# Minibinder variants against spermidine acetyltransferase

The target is spermidine acetyltransferase from Bacillales.

Target sequence: MFTGIRAITDSNKKEVLDLKIAEQQQGFIEPVSHCLADAEKDTRYIPLALYENGEIIGFSMYGKFDEQIWLDRYLIDERFQGKGLGRYFFRALLEDLLERYPNQPVYLSVFEQNKVAIQLYQKFGFSFTEELDENGEKIMIYPNGGL

Starting minibinder: MEEEVKEELEELEELHNYEKEVFKKLLSEEDYKEVEKILDKAKEKAKEELLKLAKKIEEEGKESLAEDLMGFATYTFFKLATKAIEEYFEAKAQ

Predicted starting complex, target first:
């Protein structure tokens, strides 16, 4: 039974679309279907399925834009929250990105009102920049030290 | 530091309990008894490694390394458990 991170293909896409975003998060998290549509239009977006014992329990997407790595989406299905999986997969994802892109910092953006996500990112070592993205979200950075 | 370690241990306990529930449903009683031992041992080792890392961070006084604690216990648990479970089933298949 596989536990880890895998690319999204035609064989797992339908199951990924069935992931459920918790009600309290829906105002902060774009639907998975929108993320997958973006990846179909722009190959710089790389969507990923999070597997636990052969079951898809979450979704992530990152993008490579002009030598910047952007962690665009991270969610654990509401049915699988509170089981110790959130920190595990976030760490696993961050480690994978740092290994793939060893000299590139990782960026993300977040709504200022999403205090839960901000606290998680800060604990993992992300810090605010002075900048906003094109949608007015605050930009955070994880420095990768090697530049 | 104490708070970060406490949070990591709580996450590890939640994960360990969840993984035991999953494997209990998936495996025969015989195989589950062996996998349960593996999961228990992986949890104790992950706790030990977490505490070693926390002590190293404290002794070196590098608060920026406190970030390395996040997800460390659960990540270590999975690495240890996955390897040992694979070895158990590989040996059984001989």
């Amino acid at each position: 039974m596989f536990t880890g991170i895998r690319a999204i293909t035609d064989s797992n896409k339908k199951e990924v679309l069935d992931l459920k975003i918790a009600e309290q998060q829906q105002g902060f998290i774009e639907p998975v279907s929108h993320c997958l549509a973006d990846a179909e239009k722009d190959t710089r977006y790389i969507p990923l399925a999070l597997y636990e014992n052969g079951e898809i329990i979450g979704f992530s997407m990152y993008g490579k834009f002009d030598e910047q790595i952007w962690l665009d989406r991270y969610l654990i299905d509401e049915r699988f929250q509170g089981k110790g999986l959130g920190r595990y997969f976030f760490r696993a994802l961050l480690e994978d990105l740092l290994e793939r892109y060893p000299n590139q910092p990782v960026y993300l953006s977040v709504f200022e009102q999403n205090k839960v996500a901000i606290q998680l990112y800060q604990k993992f070592g992300f810090s605010f920049t002075e900048e906003l993205d094109e949608n007015g979200e605050k930009i955070m950075i994880y420095p990768n030290g090697g530049l | 530091m104490e708070e970060e370690v406490k949070e990591e241990l709580e996450e590890l306990e939640e994960l360990h309990n969840y993984e035991k529930e999953v494997f209990k449903k998936l495996l025969s009683e015989e195989d589950y008894k062996e996998v349960e031992k593996i999961l228990d041992k992986a949890k104790e080792k992950a706790k030990e490694e977490l505490l070693k890392l926390a002590k190293k961070i404290e002794e070196e006084g590098k608060e920026s390394l406190a970030e390395d604690l996040m997800g460390f216990a659960t990540y270590t648990f999975f690495k240890l458990a996955t390897k040992a479970i694979e070895e158990y089933f590989e040996a059984k298949a001989q």

The structures and all effects on binding described here are computed predictions, not measurements.

## Contacts with the target's K83 and F124

The first mutant is E14->K, in the binder's helix 1, where the glutamate rests against the target's K83. Predicted affinity is higher, and the mutant becomes the running best. K14 lies against the same lysine, and binder F23 picks up a contact with target N53. Bringing two lysines together is not obviously favorable, so the local contacts do not explain the gain.

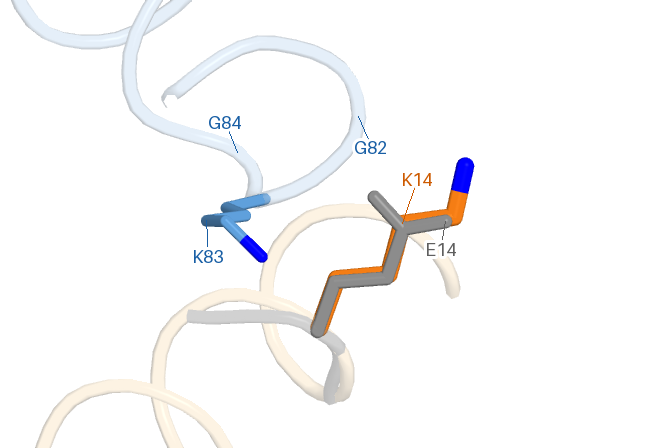
E14->K beside target G82, K83 and G84, with the old side chain in gray, the new one in orange and target residues in blue. Here and below, any dashes link polar atoms that lie close in one sampled model; some don't hold up in repeat predictions, and the text doesn't count them.

E67->H replaces a helix 3 glutamate that touches the target's F124 and G125. The mutation is predicted to stabilize the complex and is carried forward. H67 keeps both contacts and also reaches target K123, while binder F23 slips away from target N53. A mostly neutral ring may suit the surface around F124 better than a carboxylate, which is costly to shield from water.

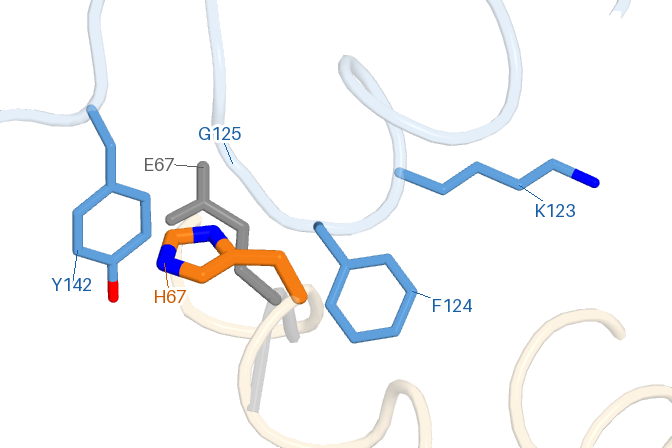
E67->H with target K123, F124, G125 and Y142.

## Around the target's R87, K123 and N53

The next mutant combines E11->H, M70->Y and T74->I. In helix 1, E11 leans on the target's R87. The loop residue M70 touches target R87, K123 and F124 and hydrogen-bonds to R91 through its backbone, while T74 in helix 4 meets target Y88. Computed binding goes down sharply, and the set is dropped. H11 and Y70 both hydrogen-bond to R87, Y70 reaches target L120, and I74 adds a contact with R87. However, binder K14 loses its contact with target K83, and binder L15 its backbone hydrogen bond to that residue. Extra bulk around R87 may displace helix 1, though no single mutation can be blamed.

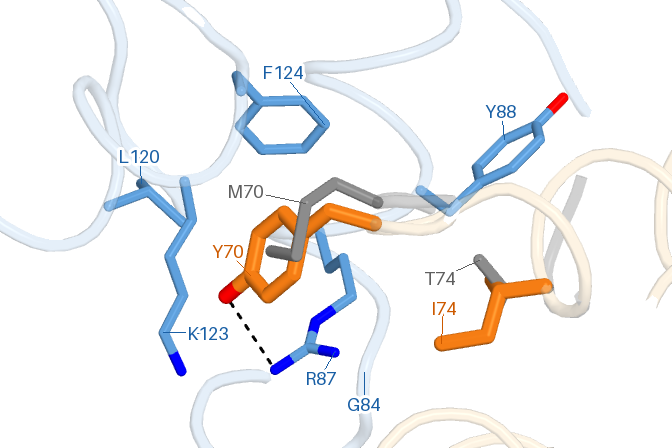
M70->Y and T74->I among target G84, R87, Y88, L120, K123 and F124.

E8->G, E11->Q and K14->Q together neutralize three charges on helix 1. E8 forms a salt bridge with the target's R87, E11 lies against that arginine, and K14 touches target K83. This is a much poorer predicted binder and is not kept. It cannot be placed reliably on the target, so its contacts are unknown. Loss of the salt bridge is a plausible cause, and glycine may also loosen the helix, but these effects cannot be separated here.

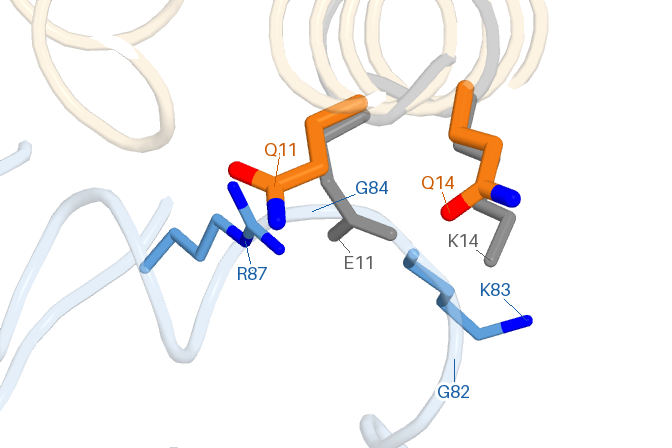
E11->Q and K14->Q, laid onto the earlier design's pose, with target G82, K83, G84 and R87.

E7->R reverses the charge of a helix 1 residue that forms salt bridges with the target's R87 and K123. Predicted affinity is lower, so E7 stays. R7 makes neither bridge and puts a positive charge near K123, which probably repels it. The return of the contact between binder F23 and target N53 does not make up the loss.

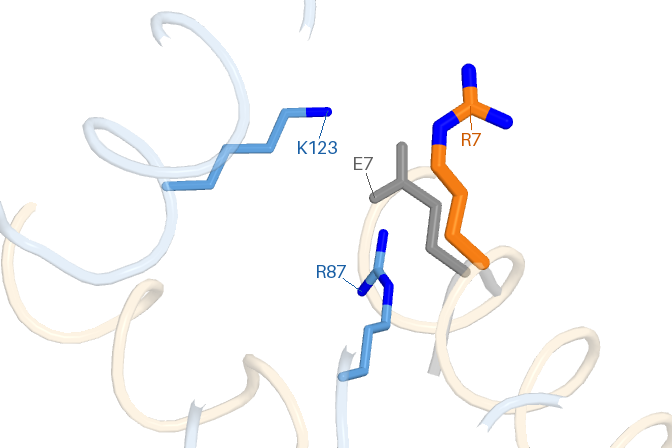
E7->R near target R87 and K123.

E7->V, M70->W and G71->E come as a set. E7 pairs with the target's R87 and K123, M70 sits against those two and F124 with its backbone bonded to R91, and the loop residue G71 only grazes target R87, R91 and F124. The set is predicted to destabilize the complex severely and is discarded. No dependable binding arrangement emerges. The lost salt bridges, the large indole and the replacement of a flexible glycine could each contribute.

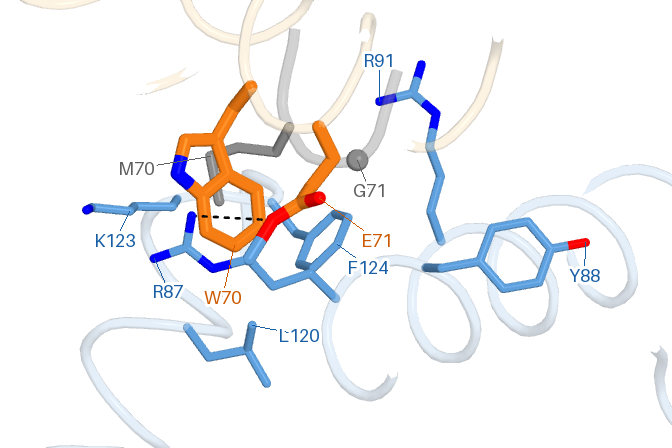
M70->W and G71->E with target R87, Y88, R91, L120, K123 and F124.

F23->Y adds a hydroxyl to a helix 1 ring that makes only glancing contact with the target's N53. Computed binding is about the same, and the running best keeps F23. The tyrosine does hydrogen-bond to N53, but such a bond may do little more than replace the ones both groups would make with water.

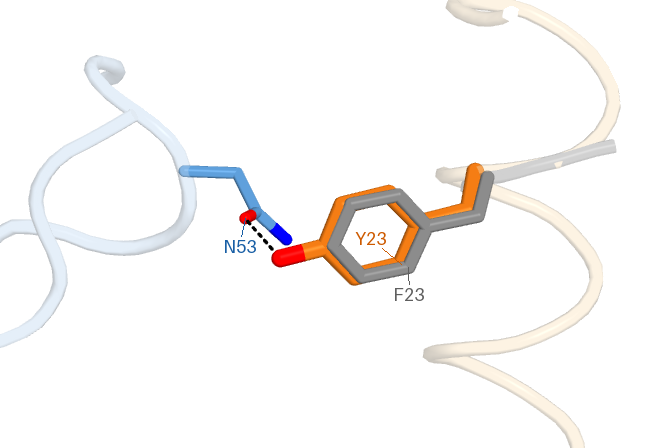
F23->Y next to target N53.

Another mutant carries E7->D, V22->E and F72->L. E7 bridges the target's R87 and K123, V22 in helix 1 touches target N53, and F72 in helix 4 rests on target R91. Predicted affinity hardly moves, and none of the three is adopted. D7 keeps only the bridge to K123, E22 has no lasting contact, L72 still meets R91, and binder F23 now touches N53. Unless opposing effects cancel, a shorter acid is enough at position 7 and position 72 does not need a ring.

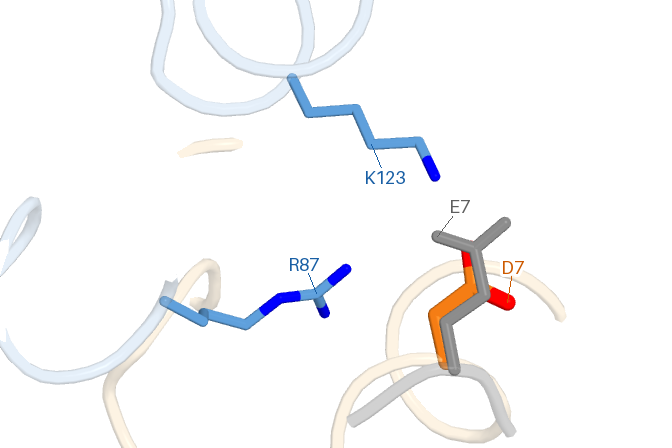
E7->D with target R87 and K123.

E8->M exchanges the glutamate that forms a salt bridge with the target's R87 for an uncharged side chain of similar length. The mutant is far inferior by the score and is set aside. Its position on the target is uncertain, leaving no contacts to interpret. Because methionine is comfortable in helices, the missing negative charge is a likelier cause than damage to the fold.

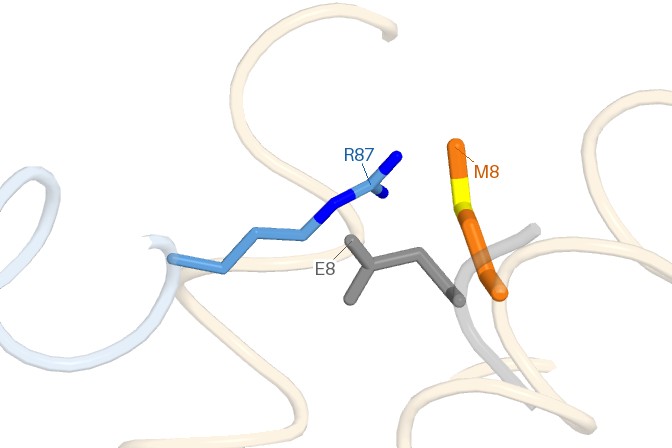
E8->M, superposed on the earlier design's pose, beside target R87.

## Around the target's T3, R87 and Y88

F78->M alters a helix 4 residue whose ring lies against the target's T3, L85 and Y88. Computed binding goes up by a large margin, making this the new running best. M78 touches only Y88, and binder F23 comes into contact with target N53. The flexible, slimmer side chain may let the two surfaces settle together better than the rigid ring does, although the contacts alone do not account for so large a gain.

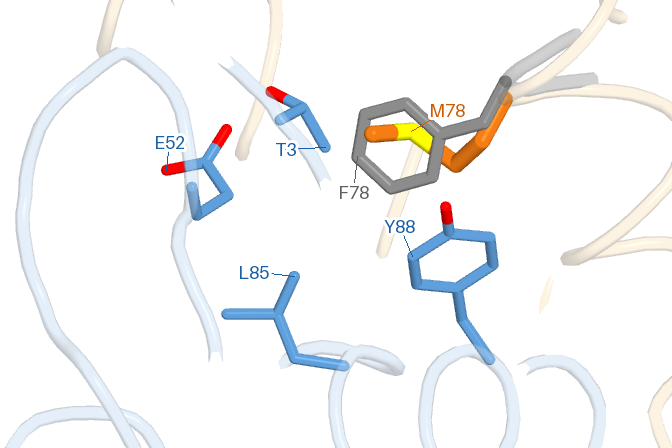
F78->M among target T3, E52, L85 and Y88.

F23->Y, M70->A and T82->L are made together. F23 now lies against the target's N53, and T82 in helix 4 just brushes target T3. M70 still contacts target R87, K123 and F124, with its backbone bonded to R91. The result is a better predicted binder, and all three mutations are carried forward. Y23 adds a hydrogen bond to N53, and L82 settles against T3. A70 gives up R87 but keeps the other contacts, including the backbone bond. Since F23->Y alone makes little difference in the earlier background, the gain may come from more room near R87, better packing at T3, or the combination.

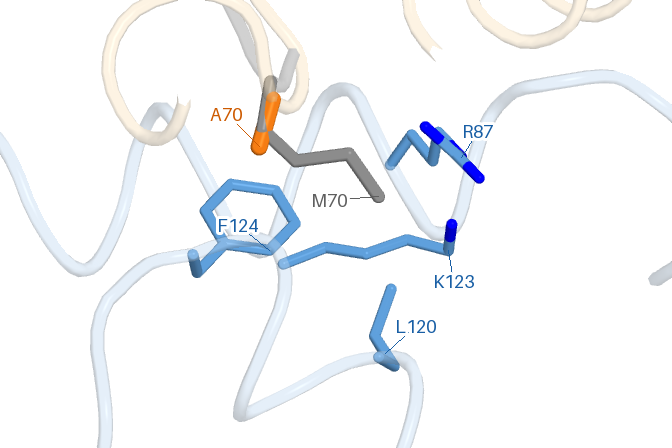
M70->A with target R87, L120, K123 and F124.

E8->A trims the glutamate paired with the target's R87 down to a methyl group. Predicted affinity is far lower, and E8 is retained. The binder again has no trustworthy placement. Alanine favors helices, so this outcome, together with those of the methionine and glycine mutants, points to the salt bridge as an anchor of the modelled interface.

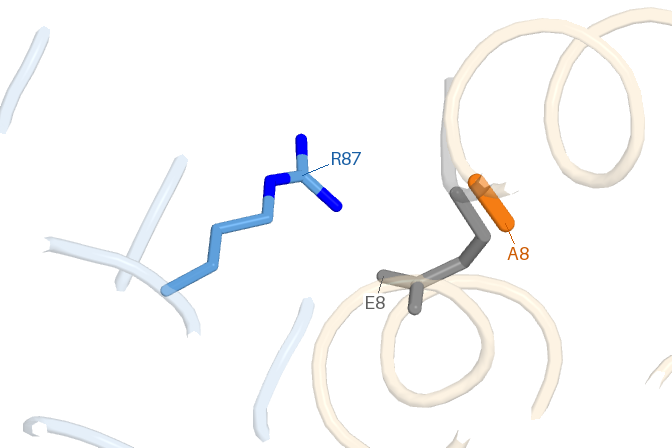
E8->A, overlaid on the earlier design's pose, near target R87.

L82->A shortens the leucine that contacts the target's T3. By the score, the mutant is level with the running best, which keeps L82. A82 makes no persistent contact with the target, so packing at T3 appears to be worth little. This makes M70->A a likelier source of the earlier triple mutant's gain, though it is not tested alone.

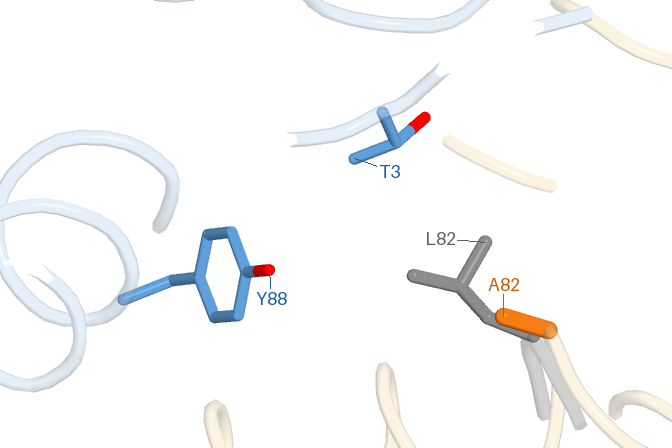
L82->A with target T3 and Y88.

## Contacts with the target's M1 and R91

L26->N puts a polar amide in place of a helix 1 leucine that touches the target's M1 and N53. The predicted stability of the complex is essentially unchanged, and L26 stays. N26 holds neither contact, which suggests that this patch contributes little.

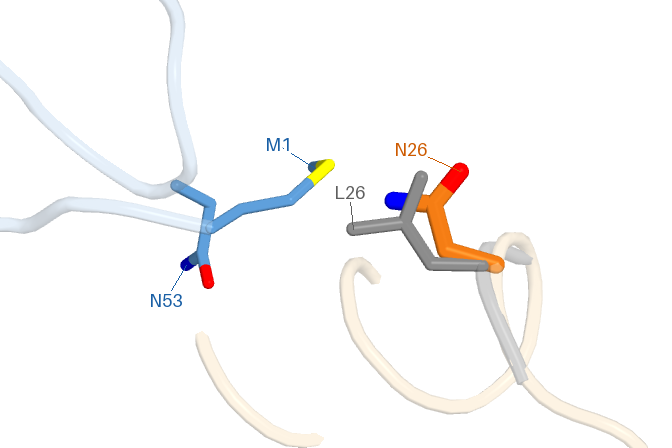
L26->N beside target M1 and N53.

In helix 3, D68->L replaces an aspartate whose backbone hydrogen-bonds to the target's R91. Computed binding holds steady, and the mutation is not taken up. L68 preserves that bond and reaches target L147, while binder H67 gains a contact with target Y142. A main-chain bond can survive a change of side chain, which probably explains the tolerance. The added contacts bring no evident benefit.

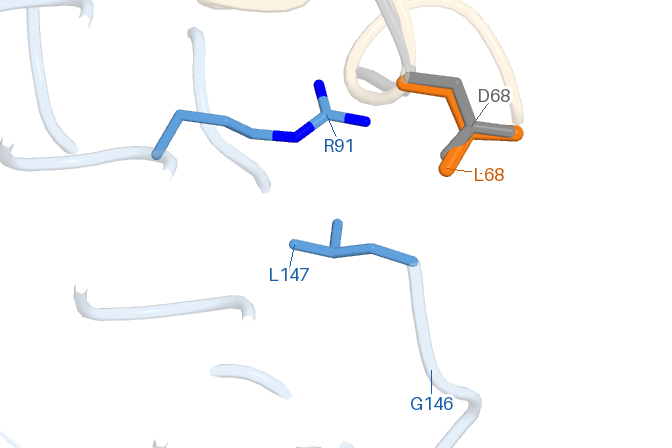
D68->L with target R91, G146 and L147.

F72->Y adds a hydroxyl to the ring resting on the target's R91. The mutant is neither a better nor a poorer predicted binder, so F72 remains. Y72 makes the same contact. Taken with the earlier leucine variant, this suggests that several sizable, largely nonpolar side chains can lie along the arginine.

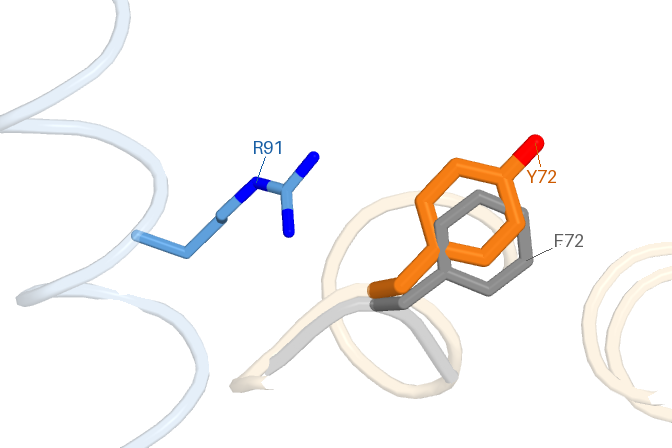
F72->Y against target R91.

## Along the target's backbone at K123 and K83

L9->F, H67->N and A70->Y make up the next mutant. L9 in helix 1 has no regular contact with the target. H67 hydrogen-bonds to the backbone of target K123 and touches F124 and G125, while A70 sits against K123 and F124 with its backbone bonded to target R91. Computed binding goes down steeply, and the running best stands. The predicted arrangement is too uncertain to give contacts. Every mutant with a large aromatic residue at position 70 fares badly, which is consistent with crowding, but each carries other mutations. Here the loss of the histidine ring or a disturbance of the fold by F9 could also matter.

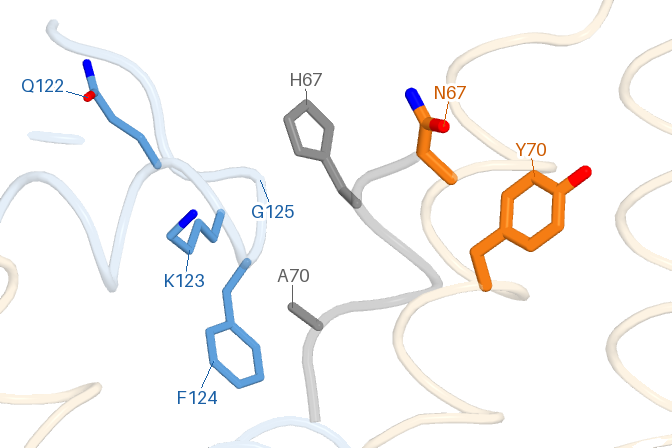
H67->N and A70->Y, laid onto the earlier design's pose, with target Q122, K123, F124 and G125.

L15->N changes a helix 1 leucine that lies against the target's G84 and L85 and shares a backbone-to-backbone hydrogen bond with target K83. The mutation is predicted to destabilize the complex greatly and is rejected. N15 keeps the backbone bond and the contact with G84 but loses L85, and binder E19 loses its hydrogen bond to target N53. The hydrophobic contact between the two leucines is probably what asparagine cannot supply. The same substitution is harmless at position 26, so its cost depends on the surface that the leucine covers.

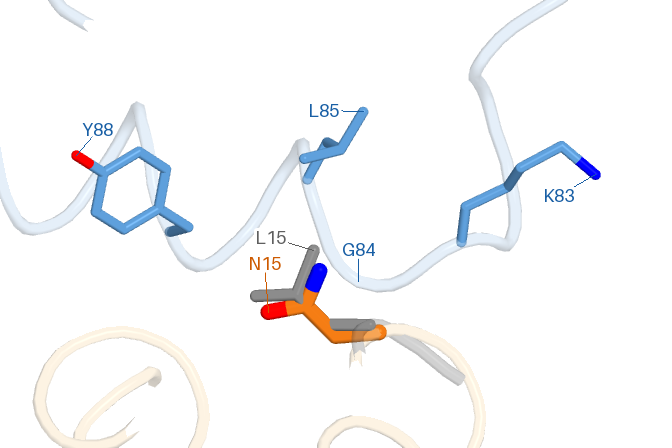
L15->N among target K83, G84, L85 and Y88.

## The whole interface

The best design overall carries E14->K, F23->Y, E67->H, M70->A, F78->M and T82->L. Its predicted affinity is far higher than that of the start, and its interface is modelled with confidence.

Final sequence: MEEEVKEELEELEKLHNYEKEVYKKLLSEEDYKEVEKILDKAKEKAKEELLKLAKKIEEEGKESLAHDLAGFATYTFMKLALKAIEEYFEAKAQ

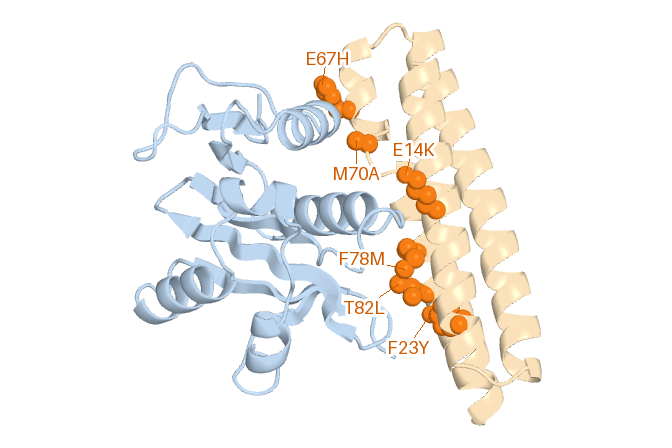
The whole final complex, with the target in pale blue, the binder in pale orange and side chains that differ from the start as orange spheres.

The predictions favor a binder that meets the target's basic R87 and K123 with acidic side chains. Glutamate at binder position 8 is the clearest requirement. Position 7 also prefers an acid, and aspartate appears to serve. Further along helix 1, position 15 favors a hydrophobic side chain such as leucine against target G84 and L85.

Elsewhere, the predictions strongly favor methionine over phenylalanine at binder position 78, facing target Y88, and prefer histidine to glutamate at 67, beside target K123, F124 and G125. A small residue seems to suit position 70, though that evidence comes only from combined mutations. Binder positions 23, 26, 68, 72 and 82 tolerate the single substitutions tried, and lysine is favored over glutamate at 14 for no clear structural reason.

The predictions argue against removing the charge at binder position 8, reversing it at 7, placing a small polar residue at 15 and, less certainly, putting a large aromatic ring at 70. Nor do they reward contacts for their own sake: several added contacts bring no benefit, while the largest predicted gain comes from a side chain that touches less of the target.